# A Two-Helix Binder on Tryptophan–tRNA Ligase, Residue by Residue

## The target and its helical site

The target is a bacterial tryptophan–tRNA ligase, the enzyme that joins tryptophan to its tRNA; the chain used here may be only one domain of it.

Target sequence: MSKSDPNQKSFITLLDEPKQLEKKIKSAVTDSEGIVRYDKENKPGIANLLTIYSVLGNISIAELEQKYEGKGYGEFKGDLANVVIEALKPIQDRYYELIESDELDRILDEGAEKAKTAQQTKC

The site is built mostly from helices. Leu88, Ile91, Tyr95 and Leu98 offer a largely nonpolar strip, with Val55 and Leu56 forming another greasy patch. Charged and polar groups sit among them: Arg94, Asp102, Lys40 and Asn48.

The binder is a 68-residue miniprotein with two helices joined by a short loop.

Starting binder sequence: SVAEKVVKKFYKVVQEILAKIIKLIDGGDVDEEEAKSVKKAIDKGDKELDKELAKKAKEAAKEEEEEE

Here is the predicted structure of the unmutated complex.
């Protein structure tokens, strides 16, 4: 039997459980230099993370390099995880609001259809 | 139902956003334009969801008024 669910489950899990997203970010491939500096040629892992942080956190890469001067990848990745989680949280909250609303509408539609059919038969 | 289609559309937007984030995290070949598209997808999804939530709230309020 094929196993297509793990990949799709991973996307939903990352949205539903911020700790798994945080874990994914903290395990991201970087380098052994330990310096938060944008160098796509020699430090592509950190360059990718800096790009994500810059876009989602609305802060320039140069400002990020200054912010993390003298700091390690642990603090950088932890803060990045929070920025990503906060960016996705409003979407997640609205998604769950829609799901609850959609499920209620389905239940009401099924009940109304059943009652309609029973009344028509009686007449 | 229309609500079911909206939920499915939102799910696809979320999958697209997460796929791009995962690609960047895994060190894939993702440029600055693709990272900016993540931000745009988030903003677009927020606006689309706001529209649908406001529509459902308006419809719910209308139904309550008609019953009472």
């Amino acid at each position: 039997m094929s196993k297509s669910d793990p990949n799709q489950k991973s996307f939903i899990t990352l949205l539903d459980e911020p700790k798994q997203l945080e874990k994914k970010i903290k395990s991201a491939v970087t380098d052994s230099e330990g310096i938060v500096r944008y160098d796509k040629e020699n430090k592509p892992g950190i360059a990718n993370l800096l790009t994500i942080y810059s876009v989602l956190g609305n802060i320039s890469i140069a400002e990020l390099e200054q912010k993390y001067e003298g700091k390690g990848y642990g603090e950088f990745k932890g803060d990045l995880a929070n920025v990503v989680i906060e960016a996705l949280k409003p979407i997640q909250d609205r998604y769950y609001e829609l799901i609850e609303s959609d499920e209620l509408d389905r239940i009401l539609d099924e009940g109304a259809e059943k009652a309609k059919t029973a009344q028509q038969t009686k007449c | 139902s229309v609500a079911e289609k909206v939920v499915k559309k939102f799910y696809k937007v979320v999958q697209e956003i997460l796929a791009k984030i995962i690609k960047l995290i895994d060190g894939g070949d993702v440029d600055e334009e693709e990272a900016k598209s993540v931000k745009k997808a988030i903003d677009k999804g927020d606006k689309e969801l706001d529209k649908e939530l406001a529509k459902k709230a308006k419809e719910a309020a209308k139904e309550e008024e008609e019953e009472e």

In the starting model, binder helix 1 lays Phe10 against the target's Ile91 and Tyr95, while helix 2 places Ala35 and Lys39 on the target's Val55. Binder Asp46 and Asp50 both form salt bridges with the target's Arg94. Near the loop, the backbones of binder Leu24 and Gly28 hydrogen-bond to the target's Asn48.

Everything here, structures and binding outcomes alike, is computed from modelled complexes, not measured. Each variant is compared with the parent sequence, the best design so far, and replaces it only if predicted to bind better.

## Along helix 2 and the outer end of helix 1

The first variant carries Glu52Arg and Leu53Lys. Placed in the parent sequence, the pair is predicted to shift binding unfavorably, so the parent stays. In the parent, binder Leu53 rests on the target's Leu98, while Glu52 has no lasting contact. The model cannot place either new side chain reliably. A likely factor is that Leu53Lys sets a charge where a nonpolar group met a leucine, but the two mutations are not separated.

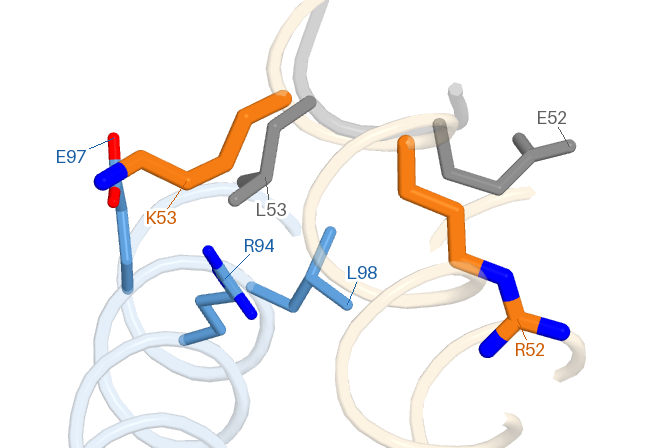
Glu52Arg and Leu53Lys laid onto the parent's pose, with old side chains gray, new ones orange, and the target's Arg94, Glu97 and Leu98 blue. In every panel, a dashed line is a polar contact in that particular model; the text follows the consensus of the predictions, so the two can differ.

The next variant combines Val38Gln and Lys39His. It is a drop: the model expects it to bind worse, and the parent is kept. Binder Val38 lightly touches the target's Leu56, and Lys39 lies along the target's Val55. Neither replacement gets a dependable position. Polar Gln38 is probably a poorer neighbor for Leu56, though the share of each mutation is unknown.

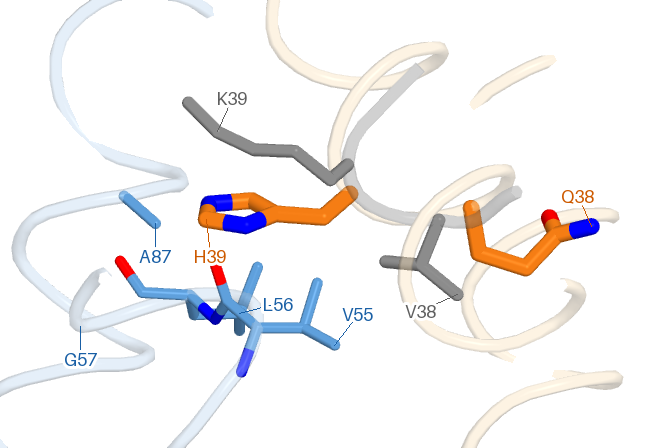
Val38Gln and Lys39His laid onto the parent's pose, near the target's Val55, Leu56, Gly57 and Ala87.

Phe10Trp and Glu52His come next. Predicted change in binding: none, so neither is carried forward. Binder Trp10 keeps Phe10's contacts with the target's Ile91 and Tyr95 and adds Arg94. His52, like Glu52, finds no steady partner. One aromatic side chain replaces another at position 10, which may be why so little changes.

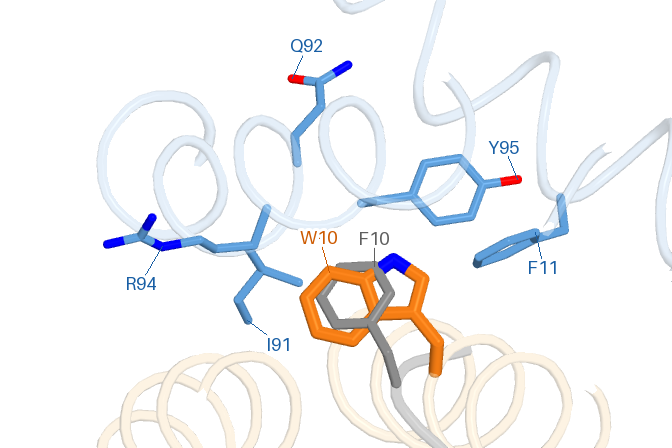
Phe10Trp beside the target's Phe11, Ile91, Gln92, Arg94 and Tyr95.

Now take Ala3Val with Lys56Arg. Provided both are present, the binder's grip is predicted to hold as it was, and the parent stays. Residue 3 moves from the target's Asp102 to its Leu104. Binder Lys56 had a hydrogen bond to the target's Ser101 and a salt bridge with its Asp105; Arg56 has no steady contact. Binder Val7 also leaves the target's Leu98. The contacts alone would suggest a loss, and they don't explain the level result.

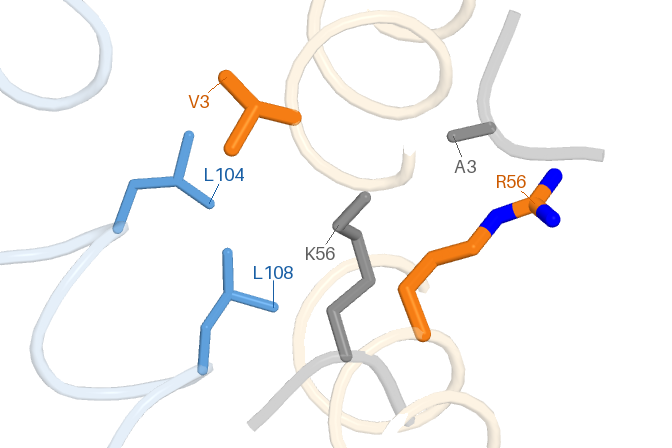
Ala3Val and Lys56Arg near the target's Leu104 and Leu108, with the old binder laid onto the new pose.

## The loop and the surfaces around it

Val30Thr is a single mutation in the loop. In the parent sequence it is predicted to shift binding favorably, and it becomes part of the new parent. Val30 only grazes the target's Lys40 and Asn48. Thr30 hydrogen-bonds to Asn48 through both backbone and side chain, and rests on the target's Ile52. Threonine's hydroxyl plausibly suits polar Asn48 in a way valine cannot. The binder also shifts: Phe10 reaches the target's Leu98 and Ile17 its Leu88, while Tyr11 trades the target's Ile12 for Leu14. Val7 loses Leu98 and Leu18 loses Phe11, so the loop contact may not be the whole story.

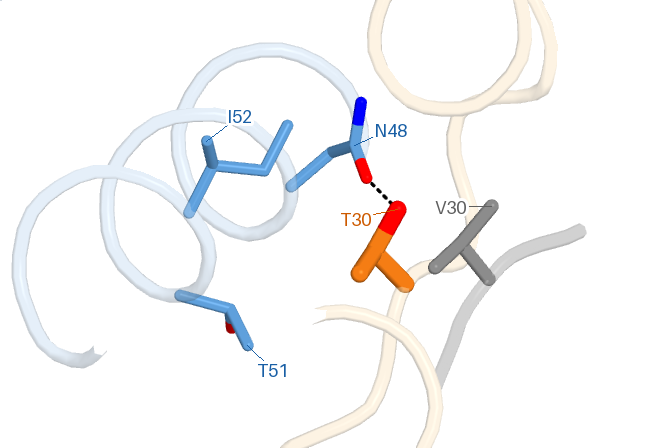
Val30Thr beside the target's Asn48, Thr51 and Ile52.

The following variant has Phe10Val and Leu53Val. No gain and no loss is predicted, and the parent remains. Phe10 now spans the target's Arg94, Tyr95 and Leu98; the smaller Val10 keeps only Tyr95. Val53 stays on Leu98. The pose moves, with binder Lys39 gaining the target's Leu56 and Tyr11 losing Leu14, a trade that may balance out.

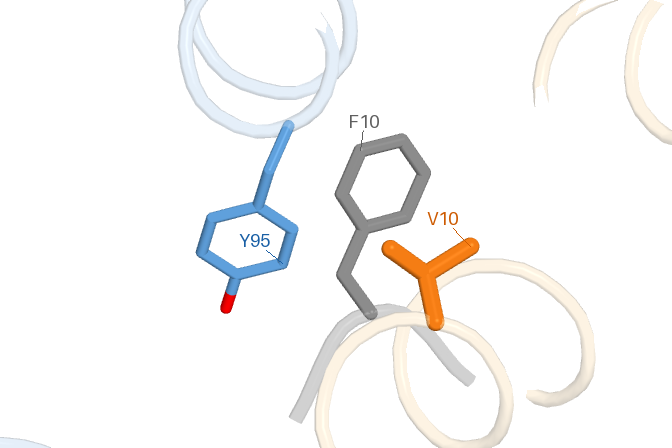
Phe10Val at the target's Tyr95, with the old binder laid onto the new pose.

Asp31Glu is paired with Glu67Phe. Predicted change in binding: none; the parent is unchanged. Binder Asp31 sits loosely by the target's Thr51, whereas Glu31 forms a salt bridge with the target's Lys40, as opposite charges allow. Residue 67 is free of the target before and after. Elsewhere, binder Lys39 gains the target's Leu56 and Ile22 gives up Lys24.

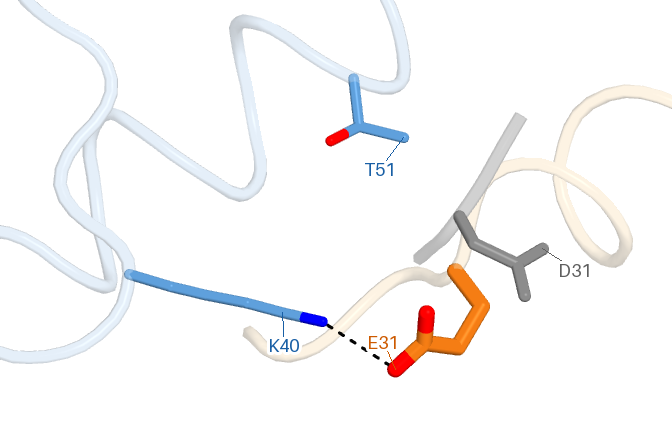
Asp31Glu beside the target's Lys40 and Thr51.

Position 31 appears again in Asp31Ala, with Glu64Leu. Provided both are present, the binder's hold is predicted to loosen greatly, and the parent stays. Binder Glu64 has a salt bridge with the target's Lys114, though the like-charged Glu110 is also close; leucine cannot form that bridge. Neither new side chain is placed with confidence. The contacts don't account for so large a drop, nor show which mutation matters more.

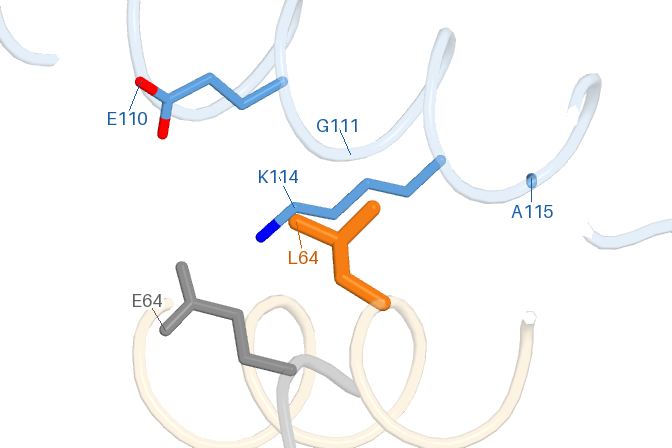
Glu64Leu laid onto the parent's pose, near the target's Glu110, Gly111, Lys114 and Ala115.

Lys36Arg stands alone. In the parent sequence, it is predicted to leave binding where it was, so it is not kept. Both side chains lie on the target's Val55, and both are long and positively charged, which fits the small effect. Three contacts farther away do vanish: binder Phe10 with Leu98, Tyr11 with Leu14, and the Asp46 salt bridge with Arg94.

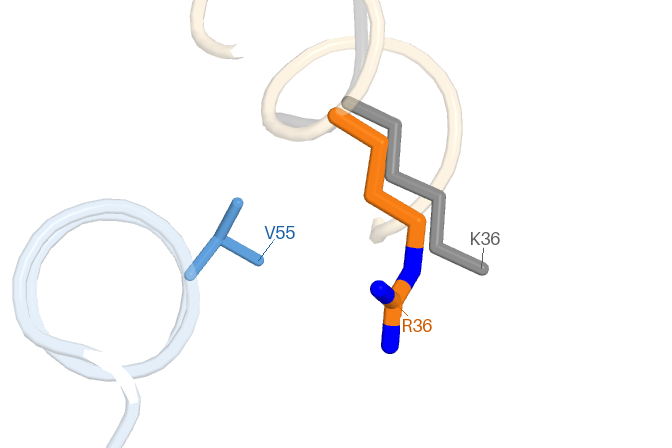
Lys36Arg at the target's Val55, with the old binder laid onto the new pose.

## The core of helix 1 and its partners

Leu53Ile arrives with Glu64Asp. This variant shows no predicted gain or loss, and the parent stands. Binder Ile53 leaves the target's Leu98 and just brushes Arg94. Asp64 no longer bridges to the target's Lys114, perhaps because its side chain is shorter. Losing that bridge alone therefore need not be costly in the model.

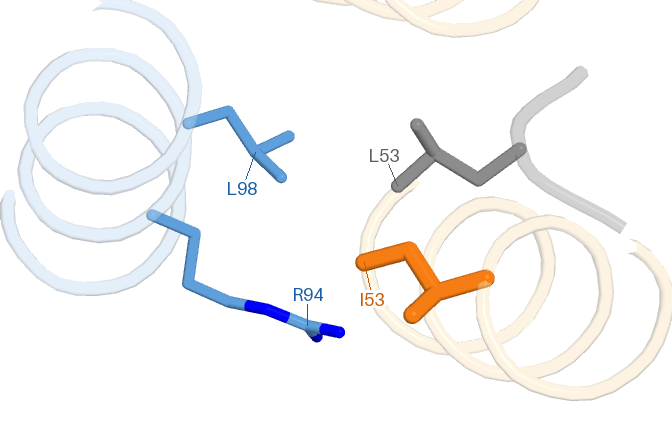
Leu53Ile beside the target's Arg94 and Leu98.

Val14Tyr and Leu18Ser are introduced together on helix 1. Predicted change in binding: an increase, and both pass into the new parent. Val14 scarcely meets the target's Ile91, while Tyr14 spreads over the target's Glu17, Pro18, Leu88, Ile91 and Gln92. Ser18 gives up Glu17 and Leu88 for the target's Leu21. The large aromatic ring at 14 probably helps by covering more nonpolar surface, but the pair was never split. Binder Val7 and Leu49 also gain the target's Ile99 and Ile91.

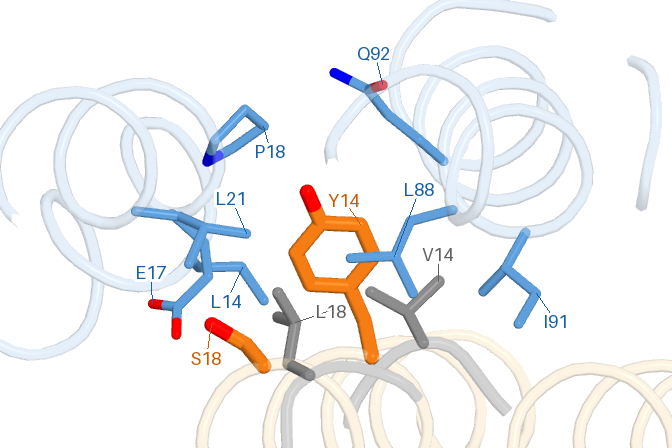
Val14Tyr and Leu18Ser among the target's Leu14, Glu17, Pro18, Leu21, Leu88, Ile91 and Gln92.

Ala3Val returns, now with Glu68Arg. Provided both are present, the binder's hold is predicted to stay the same, and neither is adopted. Ala3 only skims the target's Leu104, and Val3 has no steady contact. Residue 68 touches nothing in either form. Binder Phe10 loses the target's Leu98 and Tyr14 loses Gln92, without a visible penalty.

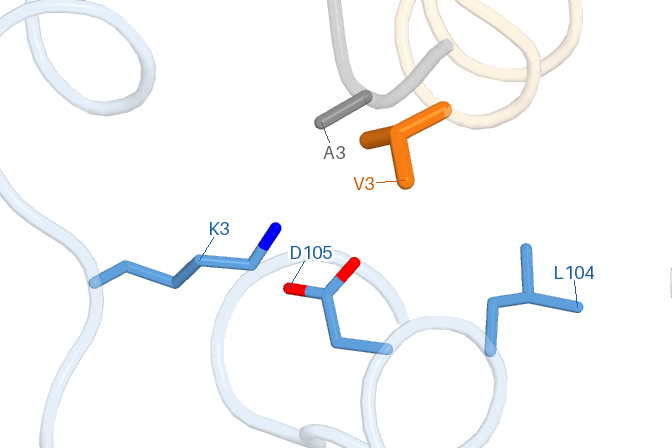
Ala3Val near the target's Lys3, Leu104 and Asp105.

Leu53Val is tried by itself. In the parent sequence, it is predicted to leave binding unchanged, so Leu53 stays. Leucine has loose contacts with the target's Arg94 and Leu104; valine has one with Leu108. Both are nonpolar and lightly engaged, so a small effect is unsurprising.

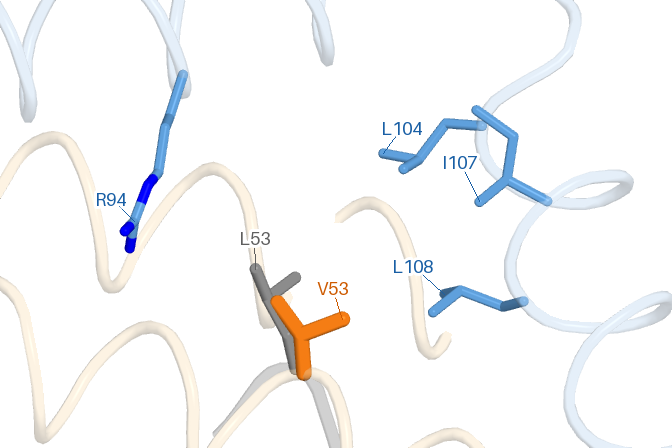
Leu53Val near the target's Arg94, Leu104, Ile107 and Leu108.

Next come Glu32Arg and Ala61Val on helix 2. The variant is level with the parent in predicted binding and is set aside. Glu32 lightly meets the target's Thr51 and Val55; Arg32 adds an equally light touch on Ser54. Residue 61 has no steady contact either way. Even a reversed charge seems to matter little at so loose a position.

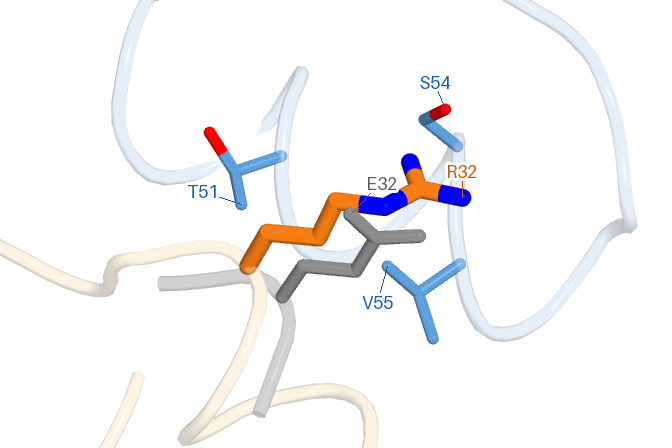
Glu32Arg beside the target's Thr51, Ser54 and Val55.

Phe10Ile and Lys39Leu form the next variant. Predicted change in binding: an increase, so both are carried forward. Ile10 holds the target's Arg94, Tyr95 and Leu98 and adds Ile91. Lys39's side chain hydrogen-bonds to the backbone of the target's Val55; Leu39 gives that up but lies on both Val55 and Leu56. A nonpolar side chain plausibly suits that patch, though the gain belongs to the pair. Binder Val13 and Leu49 also pick up the target's Ile91 and Arg94, while Val7 loses Ile99.

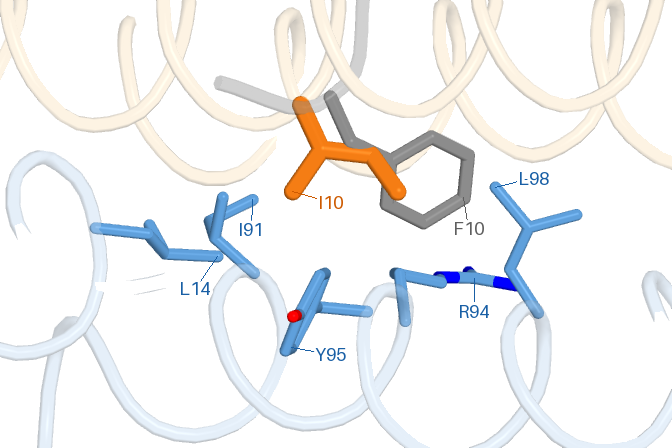
Phe10Ile among the target's Leu14, Ile91, Arg94, Tyr95 and Leu98.

## The two ends and the Arg94 neighborhood

Ile22Met is combined with Leu53Val. Provided both are present, the binder's hold is predicted to remain steady, and the parent is kept. Met22 retains the target's Leu21 and Lys24 and adds Gln20. Val53 swaps the target's Arg94 for a glancing touch on Ile107. Binder Ser18 gains a hydrogen bond to the target's Glu17 and Val2 gains Leu108, while Lys56 loses Leu98. These gains and losses may offset one another.

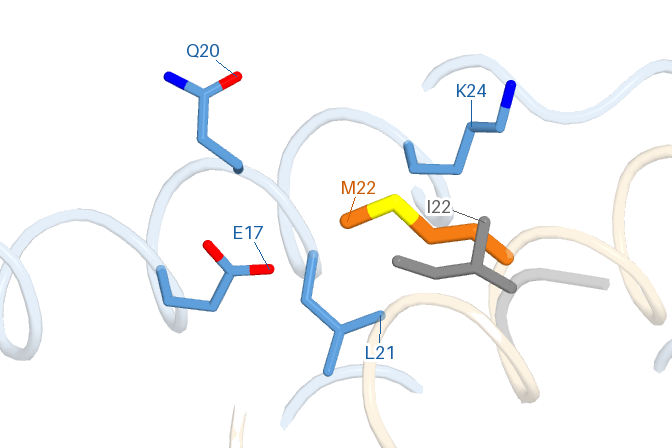
Ile22Met beside the target's Glu17, Gln20, Leu21 and Lys24.

Ala3Ile is paired with Asp50Glu. In the parent sequence, the two are predicted to shift binding favorably, and both enter the new parent. Ala3 meets only the target's Asp102; the larger, nonpolar Ile3 also covers Leu98, a plausible source of benefit. Binder Glu50 lies against the target's Arg94, where Asp50 formed a salt bridge. Binder Leu53 gains Glu97. Which mutation contributes more is open.

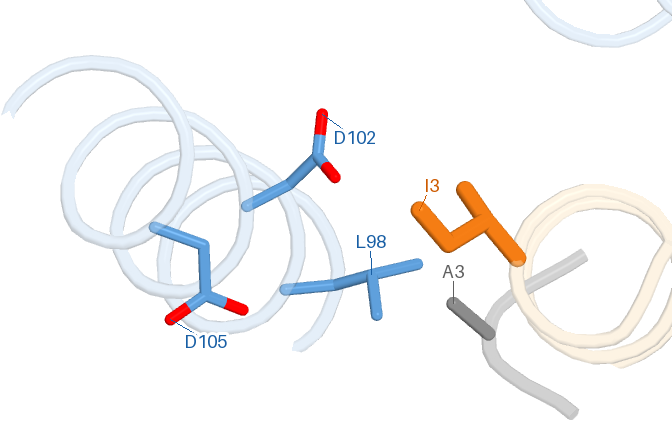
Ala3Ile beside the target's Leu98, Asp102 and Asp105.

Lys51Glu and Glu67Asn follow. No difference in binding is predicted, and the parent stays. Neither position has a steady target contact before or after, which fits the flat result.

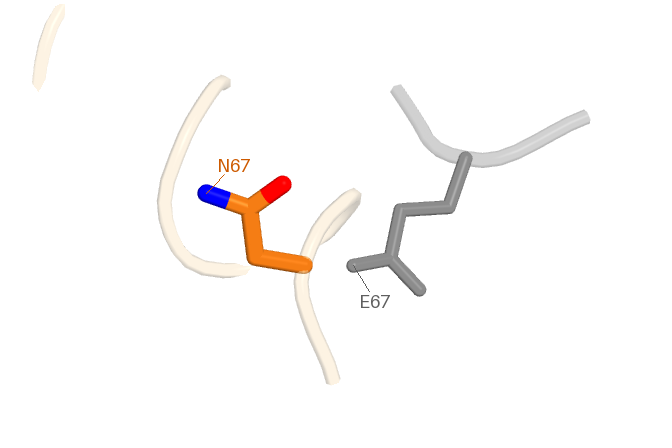
Glu67Asn, with the old binder laid onto the new pose and no target residue close enough to draw.

The last variant is Asp46Ile. Predicted change in binding: a decrease, so Asp46 is retained. Aspartate forms a salt bridge with the target's Arg94; isoleucine instead lies on Pro90 and Ile91. Losing a negative charge beside Arg94 is a likely cost, even though binder Glu50 now forms a salt bridge there. Binder Ile3, Val13 and Leu53 also lose the target's Leu98, Ile91 and Glu97, while Val7 gains Leu98.

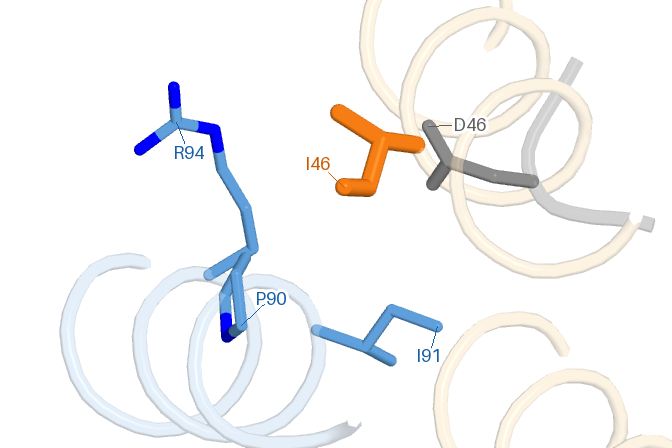
Asp46Ile beside the target's Pro90, Ile91 and Arg94.

The overall best is thus the parent that carries Ala3Ile, Phe10Ile, Val14Tyr, Leu18Ser, Val30Thr, Lys39Leu and Asp50Glu. It is predicted to bind far better than the starting design, with a confidently modelled interface.

Final binder sequence: SVIEKVVKKIYKVYQEISAKIIKLIDGGDTDEEEAKSVLKAIDKGDKELEKELAKKAKEAAKEEEEEE

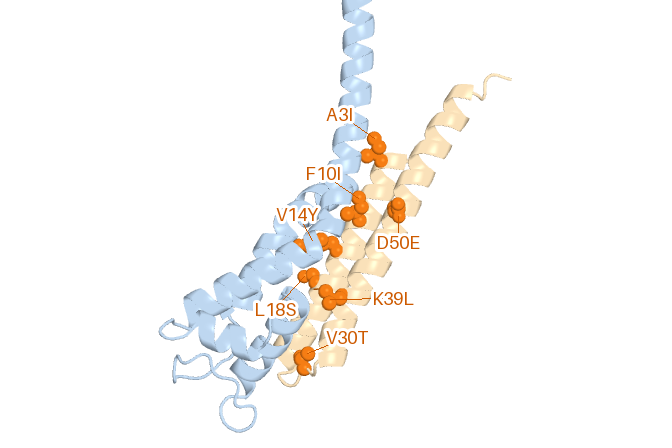
The whole final complex, with the target pale blue, the binder pale orange, and side chains that differ from the start shown as orange spheres.

## What this target wants from a binder

On helix 1, the predictions favor nonpolar side chains facing the target's Leu88, Ile91, Tyr95 and Leu98. Position 10 tolerates tryptophan or valine, and isoleucine is part of a better pair. Position 14 favors a broad aromatic such as tyrosine, seen only alongside Ser18. At position 3, valine brings no gain in two settings, while isoleucine appears in an improved pair with Asp50Glu.

In the loop, position 30 has the clearest lesson, because Val30Thr was tested alone: a small side chain that can hydrogen-bond to the target's Asn48 is favored.

On helix 2, nonpolar groups at 38 and 39 suit the target's Val55 and Leu56. Lysine at 39 is workable, but Gln38 with His39 is predicted to be worse. Position 53 accepts leucine, isoleucine or valine; lysine there appears only in a worse pair. Near the target's Arg94, the predictions favor keeping a negative charge at 46, and either acid at 50 is compatible with a good design.

What to avoid, then, is polar or charged replacement on the greasy patches and loss of the acid at 46. Asp31Ala with Glu64Leu is also best avoided as a pair, though its cause is unresolved. Positions without steady contacts, such as 61, 67 and 68, offer little leverage in these models.